# Side-chain chemistry at a nanobody interface with RraB

The ribonuclease E inhibitor RraB from Ruegeria presents a site where acidic side chains lie among aromatic and aliphatic ones, across helices and strands. A binder must cover the nonpolar surface while leaving the nearby carboxylates either solvated or paired. The binder here is a 113-residue nanobody. All structures and outcomes below are computed, and none comes from a binding measurement.

Target sequence: MKSETYTEPSEALIAENAIIFQRFEENGVDLRQKLSFEFTIEFPSKQDAEAFVDQARALMRSIEADHRLGKSDATLFCDEDEESVDVTYSVSAKAEVRLISMIEQTLGNLAADHGGSECFWEFPDPANAELSVNSVEELKR

Starting nanobody: QVQLQESGGGLVQPGGSLRLSCAASGTTRSFFSAGWYRQAPGKERELVASIRGYRRINYAESVEGRFTISRDNVKNTLYLQMNSLKPEDTAMYYCRDFLYLSWGQGTQVTVSS

Backbone model:
């Protein structure tokens, strides 16, 4: 039974993600191309992060198969003297609101079971250059 | 629609302190990547401080050591603590959410003897 594999996104989440995509289009981002979506969650420990990834891998492979996506990639990052660990799943996909919302909801629900934070997403590649003020204004060009 | 509202500006003498707040509404998300900008009369808007995700904080050289950006995801509020204020810090201060690409309407900070 696959109904517990990944989650139908709420209408509220879909609506908010649709607003975000509209704003990116208004700022000159070409949403017809594949973008590198990064879904990030912070965990209190490496053990929590690794437990999350162990379960998330099957969910993400199922989504990839059902939506004909390439392999997603999970990376873990933590500052030298800190216990908390960020997990980032990178997914190359077109900006389809329902798909991105489903991934966000699915990873967010699983993360909550492992003490994880809210799941955030962004695409910080060339179309999303929010590393500085000049990068945001370059998006408008 | 996401709405951002800045507050906490005012008139202060050199060496004084202010704390700016930016409250977000119309969204179920907390702040993730966001920043504070300022614009003085006749100048271009410039980034003052940013927080990117959980760990990346950056400051303009002119404010480093004096200003501190932070957020409270329970209140969904972004803050800018401004200490040791100087006349050249006089500007309209704006917050911006980097996901929604939203701007607030601004709050005026005036540093004058």
């Amino acid at each position: 039974m696959k109904s517990e594999t990944y989650t139908e996104p709420s209408e509220a989440l879909i609506a908010e993600n649709a607003i975000i995509f509209q704003r990116f289009e208004e700022n000159g981002v070409d949403l017809r191309q594949k973008l590198s979506f990064e879904f990030t969650i912070e965990f209190p420990s490496k053990q929590d992060a690794e437990a999350f990834v162990d379960q998330a891998r099957a969910l993400m492979r199922s989504i990839e198969a059902d939506h004909r996506l390439g392999k997603s990639d999970a990376t873990l990052f933590c500052d030298e003297d800190e216990e908390s660990v960020d997990v980032t799943y990178s997914v190359s996909a077109k900006a389809e609101v329902r798909l991105i919302s489903m991934i966000e909801q699915t990873l967010g629900n699983l993360a909550a079971d492992h003490g994880g934070s809210e799941c955030f997403w962004e695409f910080p590649d060339p179309a999303n250059a929010e590393l500085s003020v000049n990068s945001v204004e370059e998006l408008k060009r | 629609q996401v709405q951002l509202q800045e507050s906490g500006g005012g008139l202060v003498q050199p060496g004084g302190s202010l704390r700016l707040s930016c409250a977000a509404s119309g969204t179920t998300r907390s702040f993730f990547s966001a920043g504070w900008y300022r614009q003085a009369p006749g100048k271009e808007r410039e980034l003052v401080a940013s927080i990117r995700g959980y760990r990346r904080i950056n400051y303009a050289e002119s404010v480093e050591g004096r200003f501190t950006i932070s957020r409270d995801n329970v209140k969904n509020t972004l803050y800018l603590q401004m200490n040791s204020l100087k006349p050249e810090d006089t500007a309209m201060y704006y917050c911006r959410d980097f996901l929604y690409l939203s701007w607030g309407q601004g709050t005026q900070v005036t540093v004058s003897s």

Numbering is sequential along each chain and follows no antibody scheme. In the starting model, the nanobody's CDR1 loop reaches target Glu16, Glu104 and Phe120, CDR2 meets the strands around target Glu42 and Asp86, and CDR3 lies against target Ile20 and Phe24. Each candidate is made from the reference, the best design so far, and replaces it only if predicted to bind better.

## CDR3 against the target helix

The predicted effect of R96N with L101E on binding is detrimental. In the reference, binder Leu101 rests against target Phe24 and Asn27, while binder Arg96 only grazes the latter. The candidate cannot be placed reliably, so its contacts are unknown. A carboxylate plausibly suits the aromatic patch less well than leucine, although the two mutations are not separated.

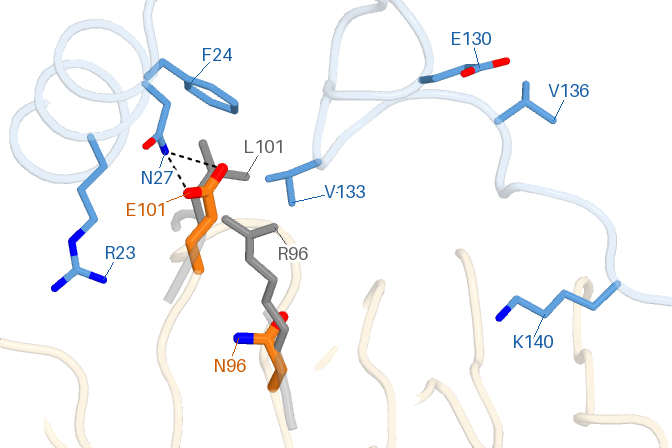
L101E and R96N near target Arg23, Phe24 and Asn27, with old side chains in gray, new ones in orange and target residues in blue. Only one of the repeated predictions is pictured each time, with dashes for its possible hydrogen bonds; the text goes by what most predictions agree on, which may be fewer bonds.

## CDR1 and CDR2 across the strands

Applied to this binder, S30P, Y54F and R55I together are predicted to be beneficial. Binder Pro30 settles against target Phe120, which serine hardly reached. Binder Phe54 gives up the tyrosine's hydrogen bonds to target Ser117 and Glu118, and binder Ile55 loses the arginine's salt bridges but adds contact with target Cys78. Both now bond through their backbones to target Asp86. Closer fit may outweigh the lost charge pairs, and all three mutations are carried forward.

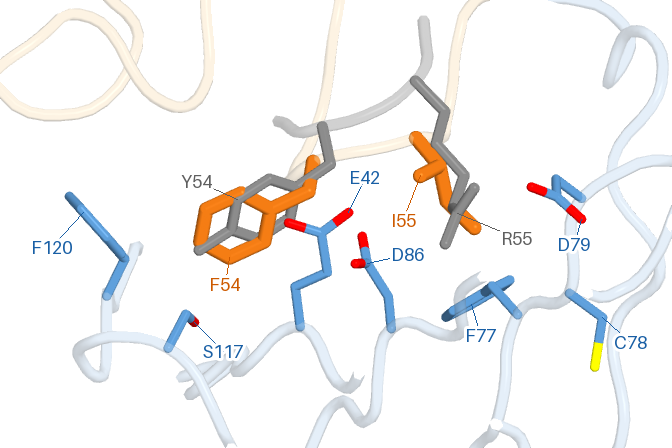
R55I and Y54F with target Glu42, Phe77, Cys78, Asp86 and Phe120.

Consider S33W with Y59F. The pair is predicted to hurt binding greatly. Binder Ser33 donates a hydrogen bond to target Glu122, whereas tryptophan merely leans on it, and binder position 59 loses an already marginal contact. Binder Tyr37 and Asn58 also part from target Asn128 and Leu131, suggesting that the bulky indole disturbs the fit against that loop.

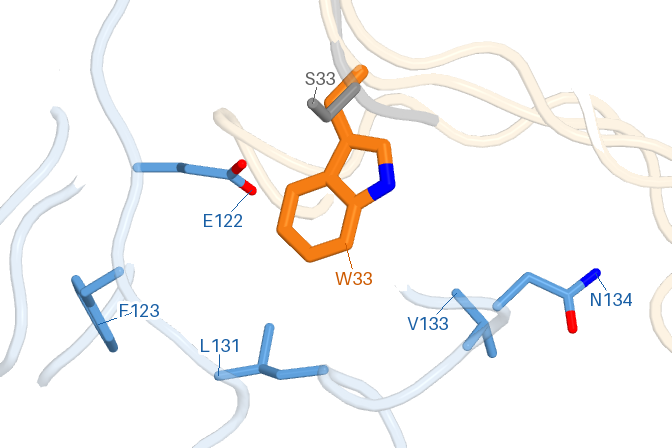
S33W with target Glu122, Phe123 and Leu131.

The effect of F54H on binding is predicted to be favorable. Binder Phe54 spreads over a patch that includes target Thr40, Glu42 and Phe120. Histidine instead lies against target Glu42 and Ser84, bonding to Glu42 through its backbone and to target Asp86 through its side chain. A smaller ring that can donate hydrogen bonds probably suits this acidic spot. His54 joins the reference.

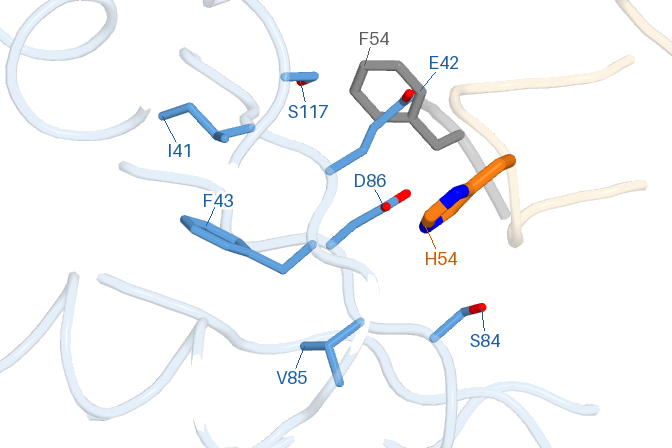
F54H with target Glu42, Ser84 and Asp86.

## The edge and center of the CDR3 contact

Applied to the new reference, S102R is predicted to be neutral for binding. Binder Ser102 scarcely reaches target Arg23. Arginine makes fuller contact but brings two positive charges together, and these effects may cancel. Ser102 is retained.

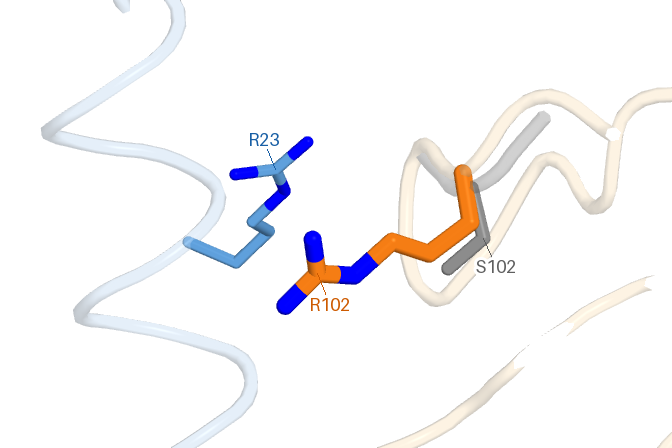
S102R beside target Arg23.

The next candidate carries L99Y, which is expected to hurt binding. Both leucine and tyrosine sit against target Ile20 and Trp121, so the local contacts do not explain the difference. Elsewhere, binder Phe32 leaves target Glu122 and binder His54 moves its backbone bond from target Glu42 to Asp86, hinting that the larger ring alters how the other loops sit.

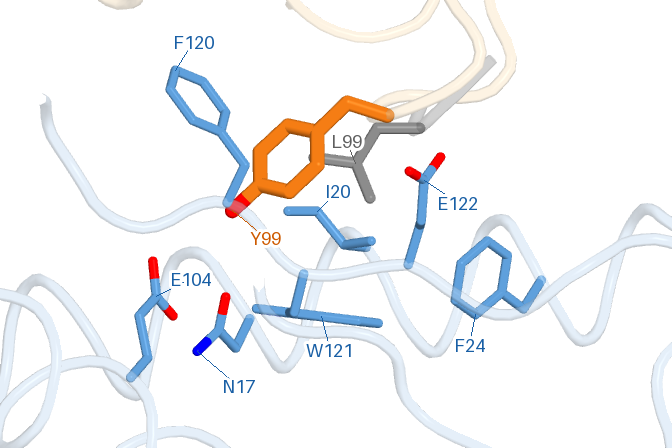
L99Y with target Ile20, Phe24 and Trp121.

## The acidic patches around target Phe120

The computed effect of F32V, R52Y and H54N on binding is strongly detrimental. Binder Phe32 spans target Thr40, Phe120 and Glu122, of which valine reaches only Phe120. Binder Tyr52 makes hydrogen bonds but cannot replace the arginine's salt bridges to target Glu38 and Glu122, while binder Asn54 keeps a backbone bond to target Glu42. Lost charge pairing and aromatic coverage are likely causes, though neither is isolated.

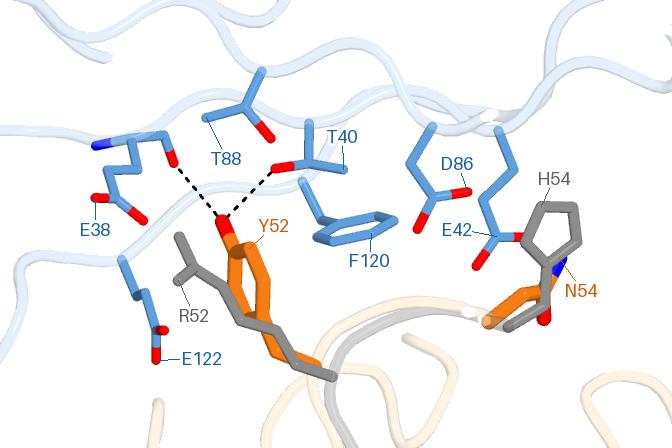
R52Y and H54N with target Glu38, Thr40, Glu42, Asp86 and Glu122.

Applied together, R29K and P30V are predicted to be detrimental to binding. Binder Arg29 forms salt bridges with target Glu16 and Glu104, and lysine keeps only the latter, perhaps because its compact ammonium group spans less than a guanidinium. Binder Val30 also loses the proline's hold on target Glu118 and Phe120. Either change could account for the result.

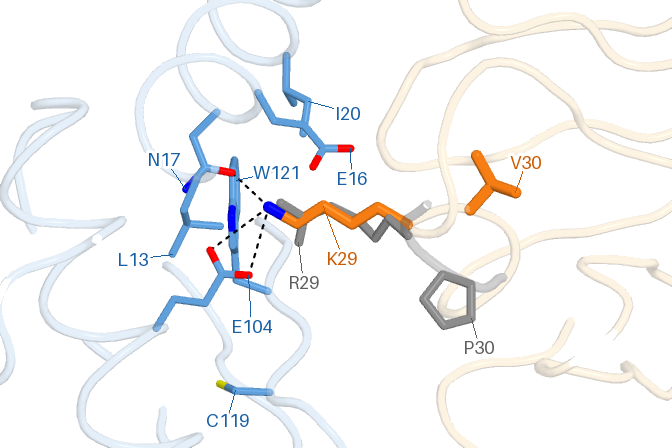
R29K and P30V with target Glu16, Asn17 and Glu104.

Take F32N, G53K and S102V. In the model they hurt binding severely. Binder Gly53 lies just within reach of target Glu42 and Asp86, whereas lysine pairs with target Glu38 and Glu122. The nanobody shifts and its Arg52 loses the bridge to Glu38, so the two cations may compete. Binder Asn32 retains only target Phe120, and binder Val102 remains peripheral.

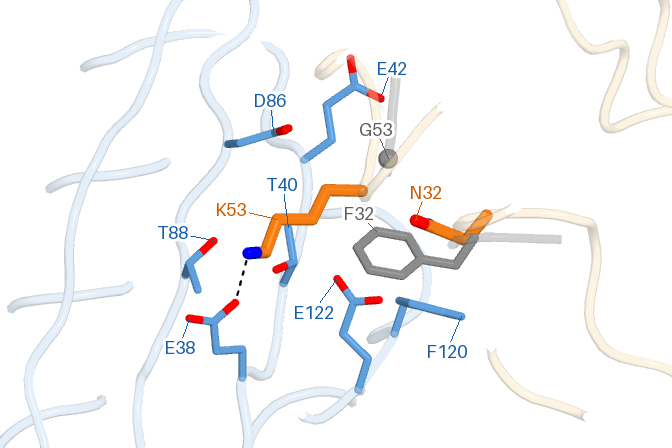
G53K and F32N with target Glu38, Thr40, Phe120 and Glu122.

## Nonpolar contacts of CDR2 and CDR3

The predicted effect of G53D, L99I and L101K on binding is strongly detrimental. The reference's leucines cover target Ile20, Trp121 and Phe24, but the candidate yields no dependable complex for comparison. An aspartate near target acids and a lysine on a nonpolar patch are both plausible liabilities, and the contribution of isoleucine is unknown.

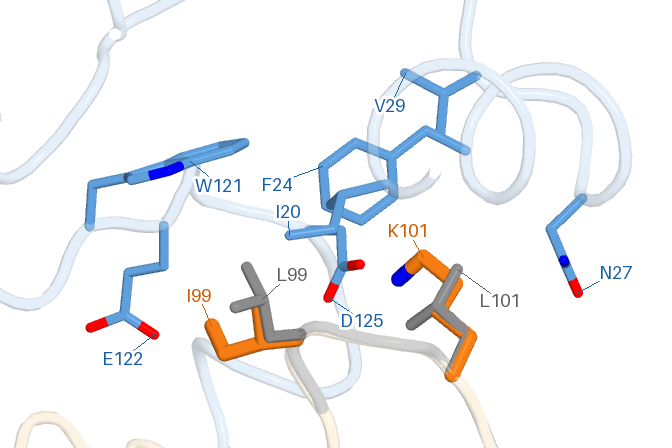
L99I and L101K superimposed on the reference pose, with target Ile20, Phe24, Asn27 and Trp121.

Applied to this binder, A34T, I55R and L99R are predicted to weaken binding. Binder Arg55 regains salt bridges to target Glu42 and Asp86 but gives up the isoleucine's contacts with target Cys78, Val85 and Val136. Binder Arg99 leaves target Ile20 and Trp121 for Glu122, and the pose changes. Binder position 34 makes no lasting contact in either form. Added positive charge appears to be a poor exchange for nonpolar fit here.

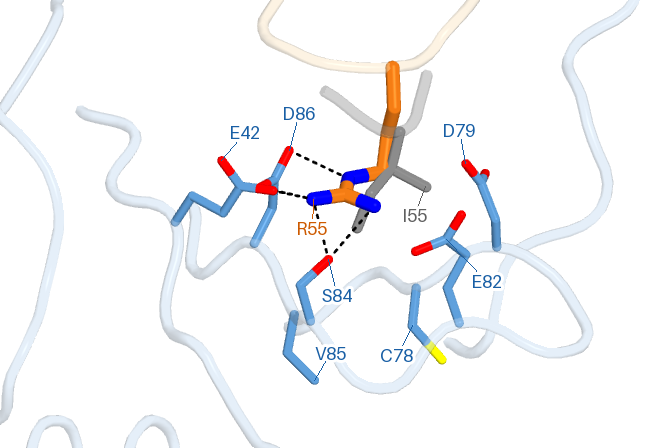
I55R with target Glu42, Cys78, Ser84, Val85 and Asp86.

Consider I57V, which leaves predicted binding essentially unchanged. Either side chain only brushes target Ser132 and Val133, so removing a carbon probably sacrifices little buried surface. The reference keeps Ile57.

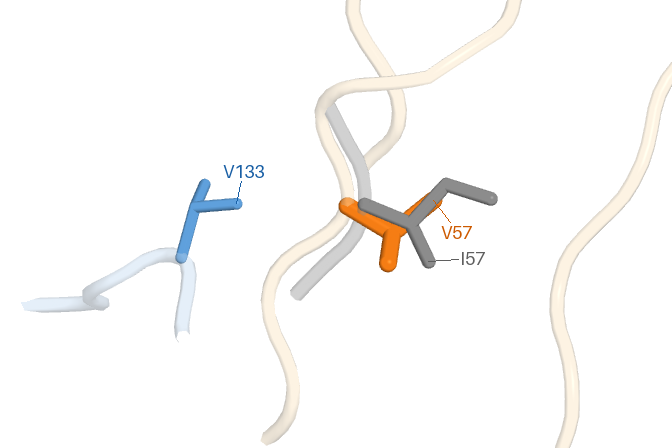
I57V beside target Val133.

The effect of R29S, G53A and L101Y on binding is computed to be strongly detrimental. No trustworthy arrangement of the complex emerges. Serine cannot reproduce the salt bridges from binder Arg29 to target Glu16 and Glu104, while alanine adds bulk near target Asp86 and tyrosine does so near target Phe24. Any of these could contribute.

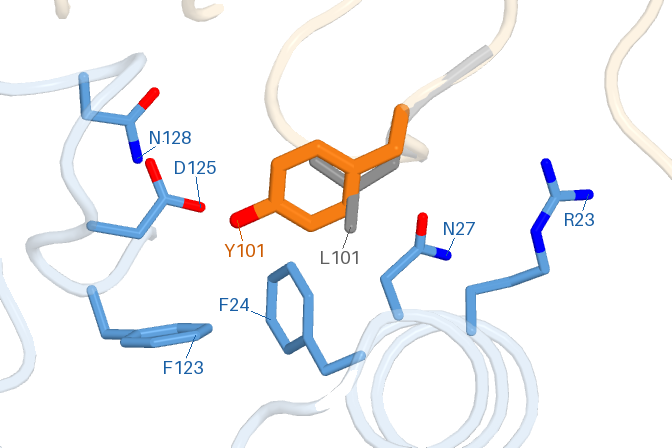
L101Y overlaid on the reference pose, with target Arg23, Phe24 and Asn27.

## Around the CDR1 and CDR3 loops

Applied as a pair, S33D and Y100F are predicted to be highly detrimental to binding. Binder Asp33 replaces the serine's hydrogen bond to target Glu122 with a close approach of negative charges. Binder Phe100 still touches target Ile20 but lacks the tyrosine's hydrogen bond to target Glu16 and its backbone bond to target Arg23. Repulsion and lost bonding may both matter.

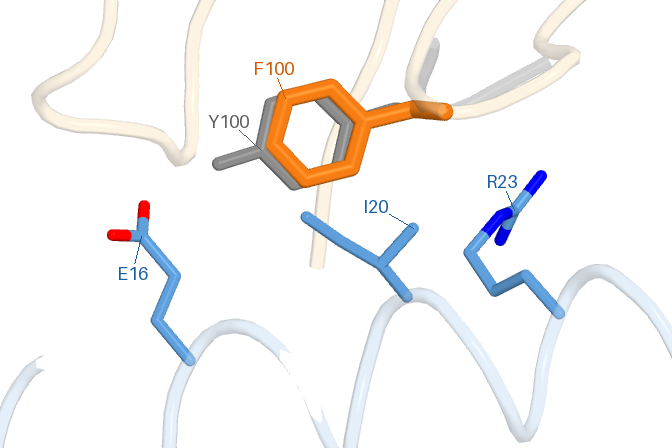
Y100F with target Glu16, Ile20 and Arg23.

The next candidate combines P30K and R96Y, which are predicted to help binding. Binder Lys30 keeps the proline's contact with target Phe120 but not with Glu118, and neither residue at binder position 96 engages the target consistently. The contacts do not explain the gain. Both mutations enter the reference.

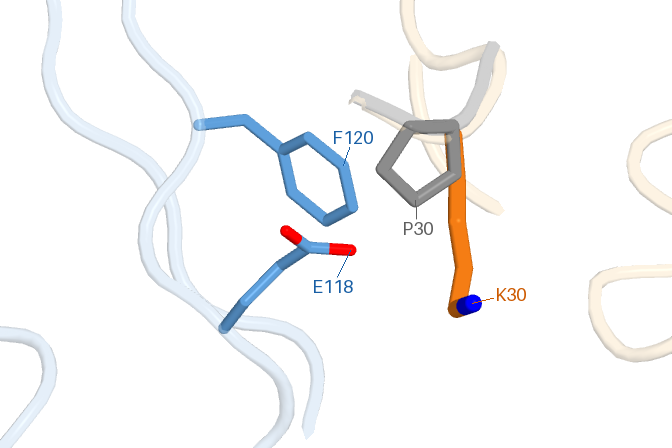
P30K with target Glu118 and Phe120.

## CDR2 and the loop around target Val133

The predicted effect of R56K with N58D on binding is neutral. Binder Arg56 lies against target Phe77 and Val133 and bonds to Thr88, while binder Asn58 bonds to the backbone of target Glu130. Neither replacement holds a stable contact. The nanobody repositions and its Lys30 gains a backbone bond to target Glu118, which may compensate. The pair is not adopted.

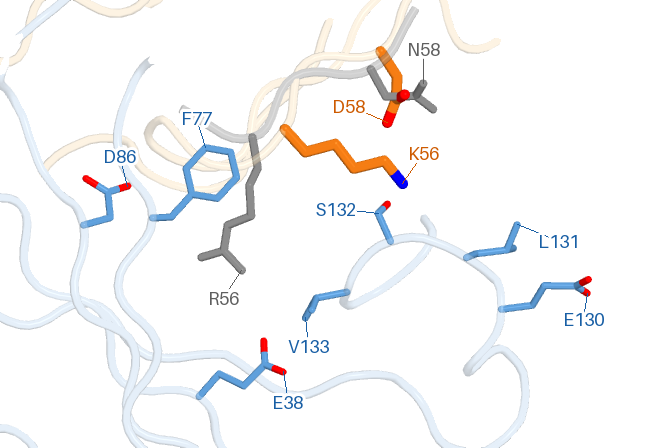
R56K and N58D with target Phe77, Glu130 and Val133.

Applied alone, N58Y is predicted to be neutral for binding. The asparagine's hydrogen bond to the backbone of target Glu130 gives way to contact between the tyrosine and target Ser132. The exchange appears roughly even, and the binder keeps Asn58.

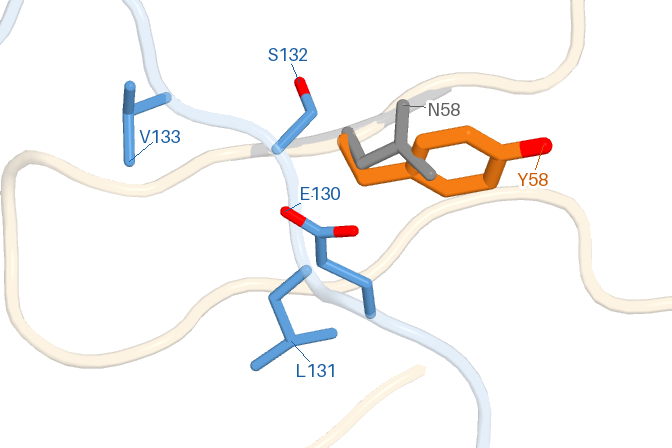
N58Y with target Glu130, Leu131, Ser132 and Val133.

Take S33Q, H54N and I57V. Together they make little difference to predicted binding and are not carried forward. Binder Gln33 loses the serine's bond to target Glu122, binder Asn54 loses the histidine's bonds to target Glu42 and Asp86, and binder Val57 slips out of a faint contact. The contacts do not explain this tolerance, which suggests that those hydrogen bonds are not indispensable.

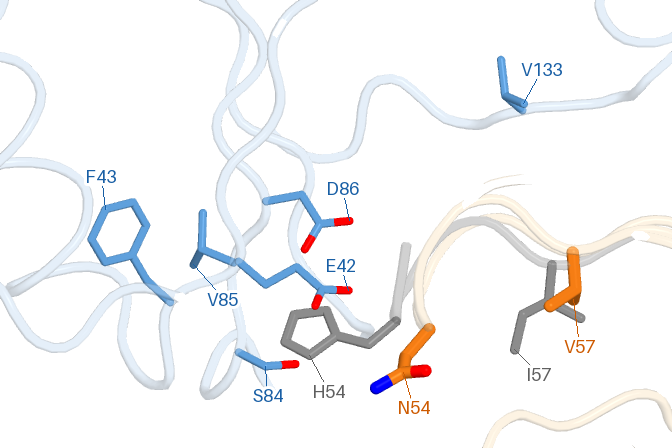
H54N and I57V with target Glu42, Asp86 and Val133.

## The interface as a whole

The best design carries S30K, Y54H, R55I and R96Y relative to the start. It is predicted to bind far better than the starting nanobody, and its interface is modelled with confidence.

Final nanobody: QVQLQESGGGLVQPGGSLRLSCAASGTTRKFFSAGWYRQAPGKERELVASIRGHIRINYAESVEGRFTISRDNVKNTLYLQMNSLKPEDTAMYYCYDFLYLSWGQGTQVTVSS

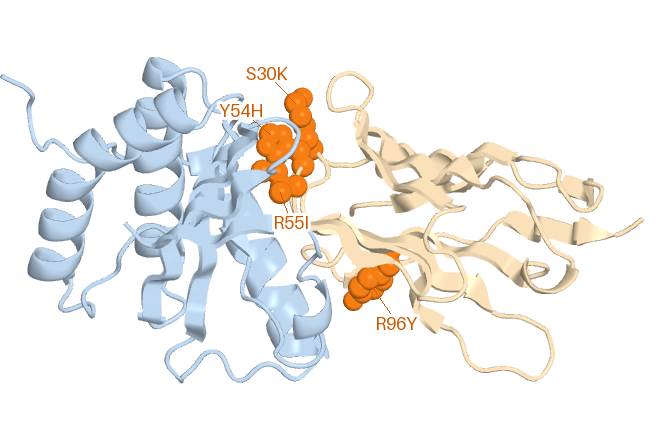
The whole final complex, with the target in pale blue, the binder in pale orange and side chains that differ from the start as orange spheres.

The predictions favor positive charge at particular places on this acidic target. Binder Arg29 pairs with target Glu16 and Glu104, and binder Arg52 with target Glu38 and Glu122. Nonpolar contacts carry much of the rest: an aromatic Phe32 over target Phe120, an aliphatic Ile55 beside target Cys78 and Val85, and leucines at binder positions 99 and 101 against target Ile20, Trp121 and Phe24. Binder Tyr100 combines contact with the helix and a hydrogen bond to target Glu16.

Single mutations support histidine over phenylalanine at binder position 54 and leucine over tyrosine at 99. The other preferences rest on combined changes, including those for glycine at 53, an uncharged polar residue at 33, and Lys30 together with Tyr96. Binder positions 56, 57, 58 and 102 tolerate some variation. The predictions favor avoiding carboxylates beside target acids, tryptophan at binder position 33, removal of Arg29 or Arg52, and charged or larger side chains in place of the CDR3 leucines.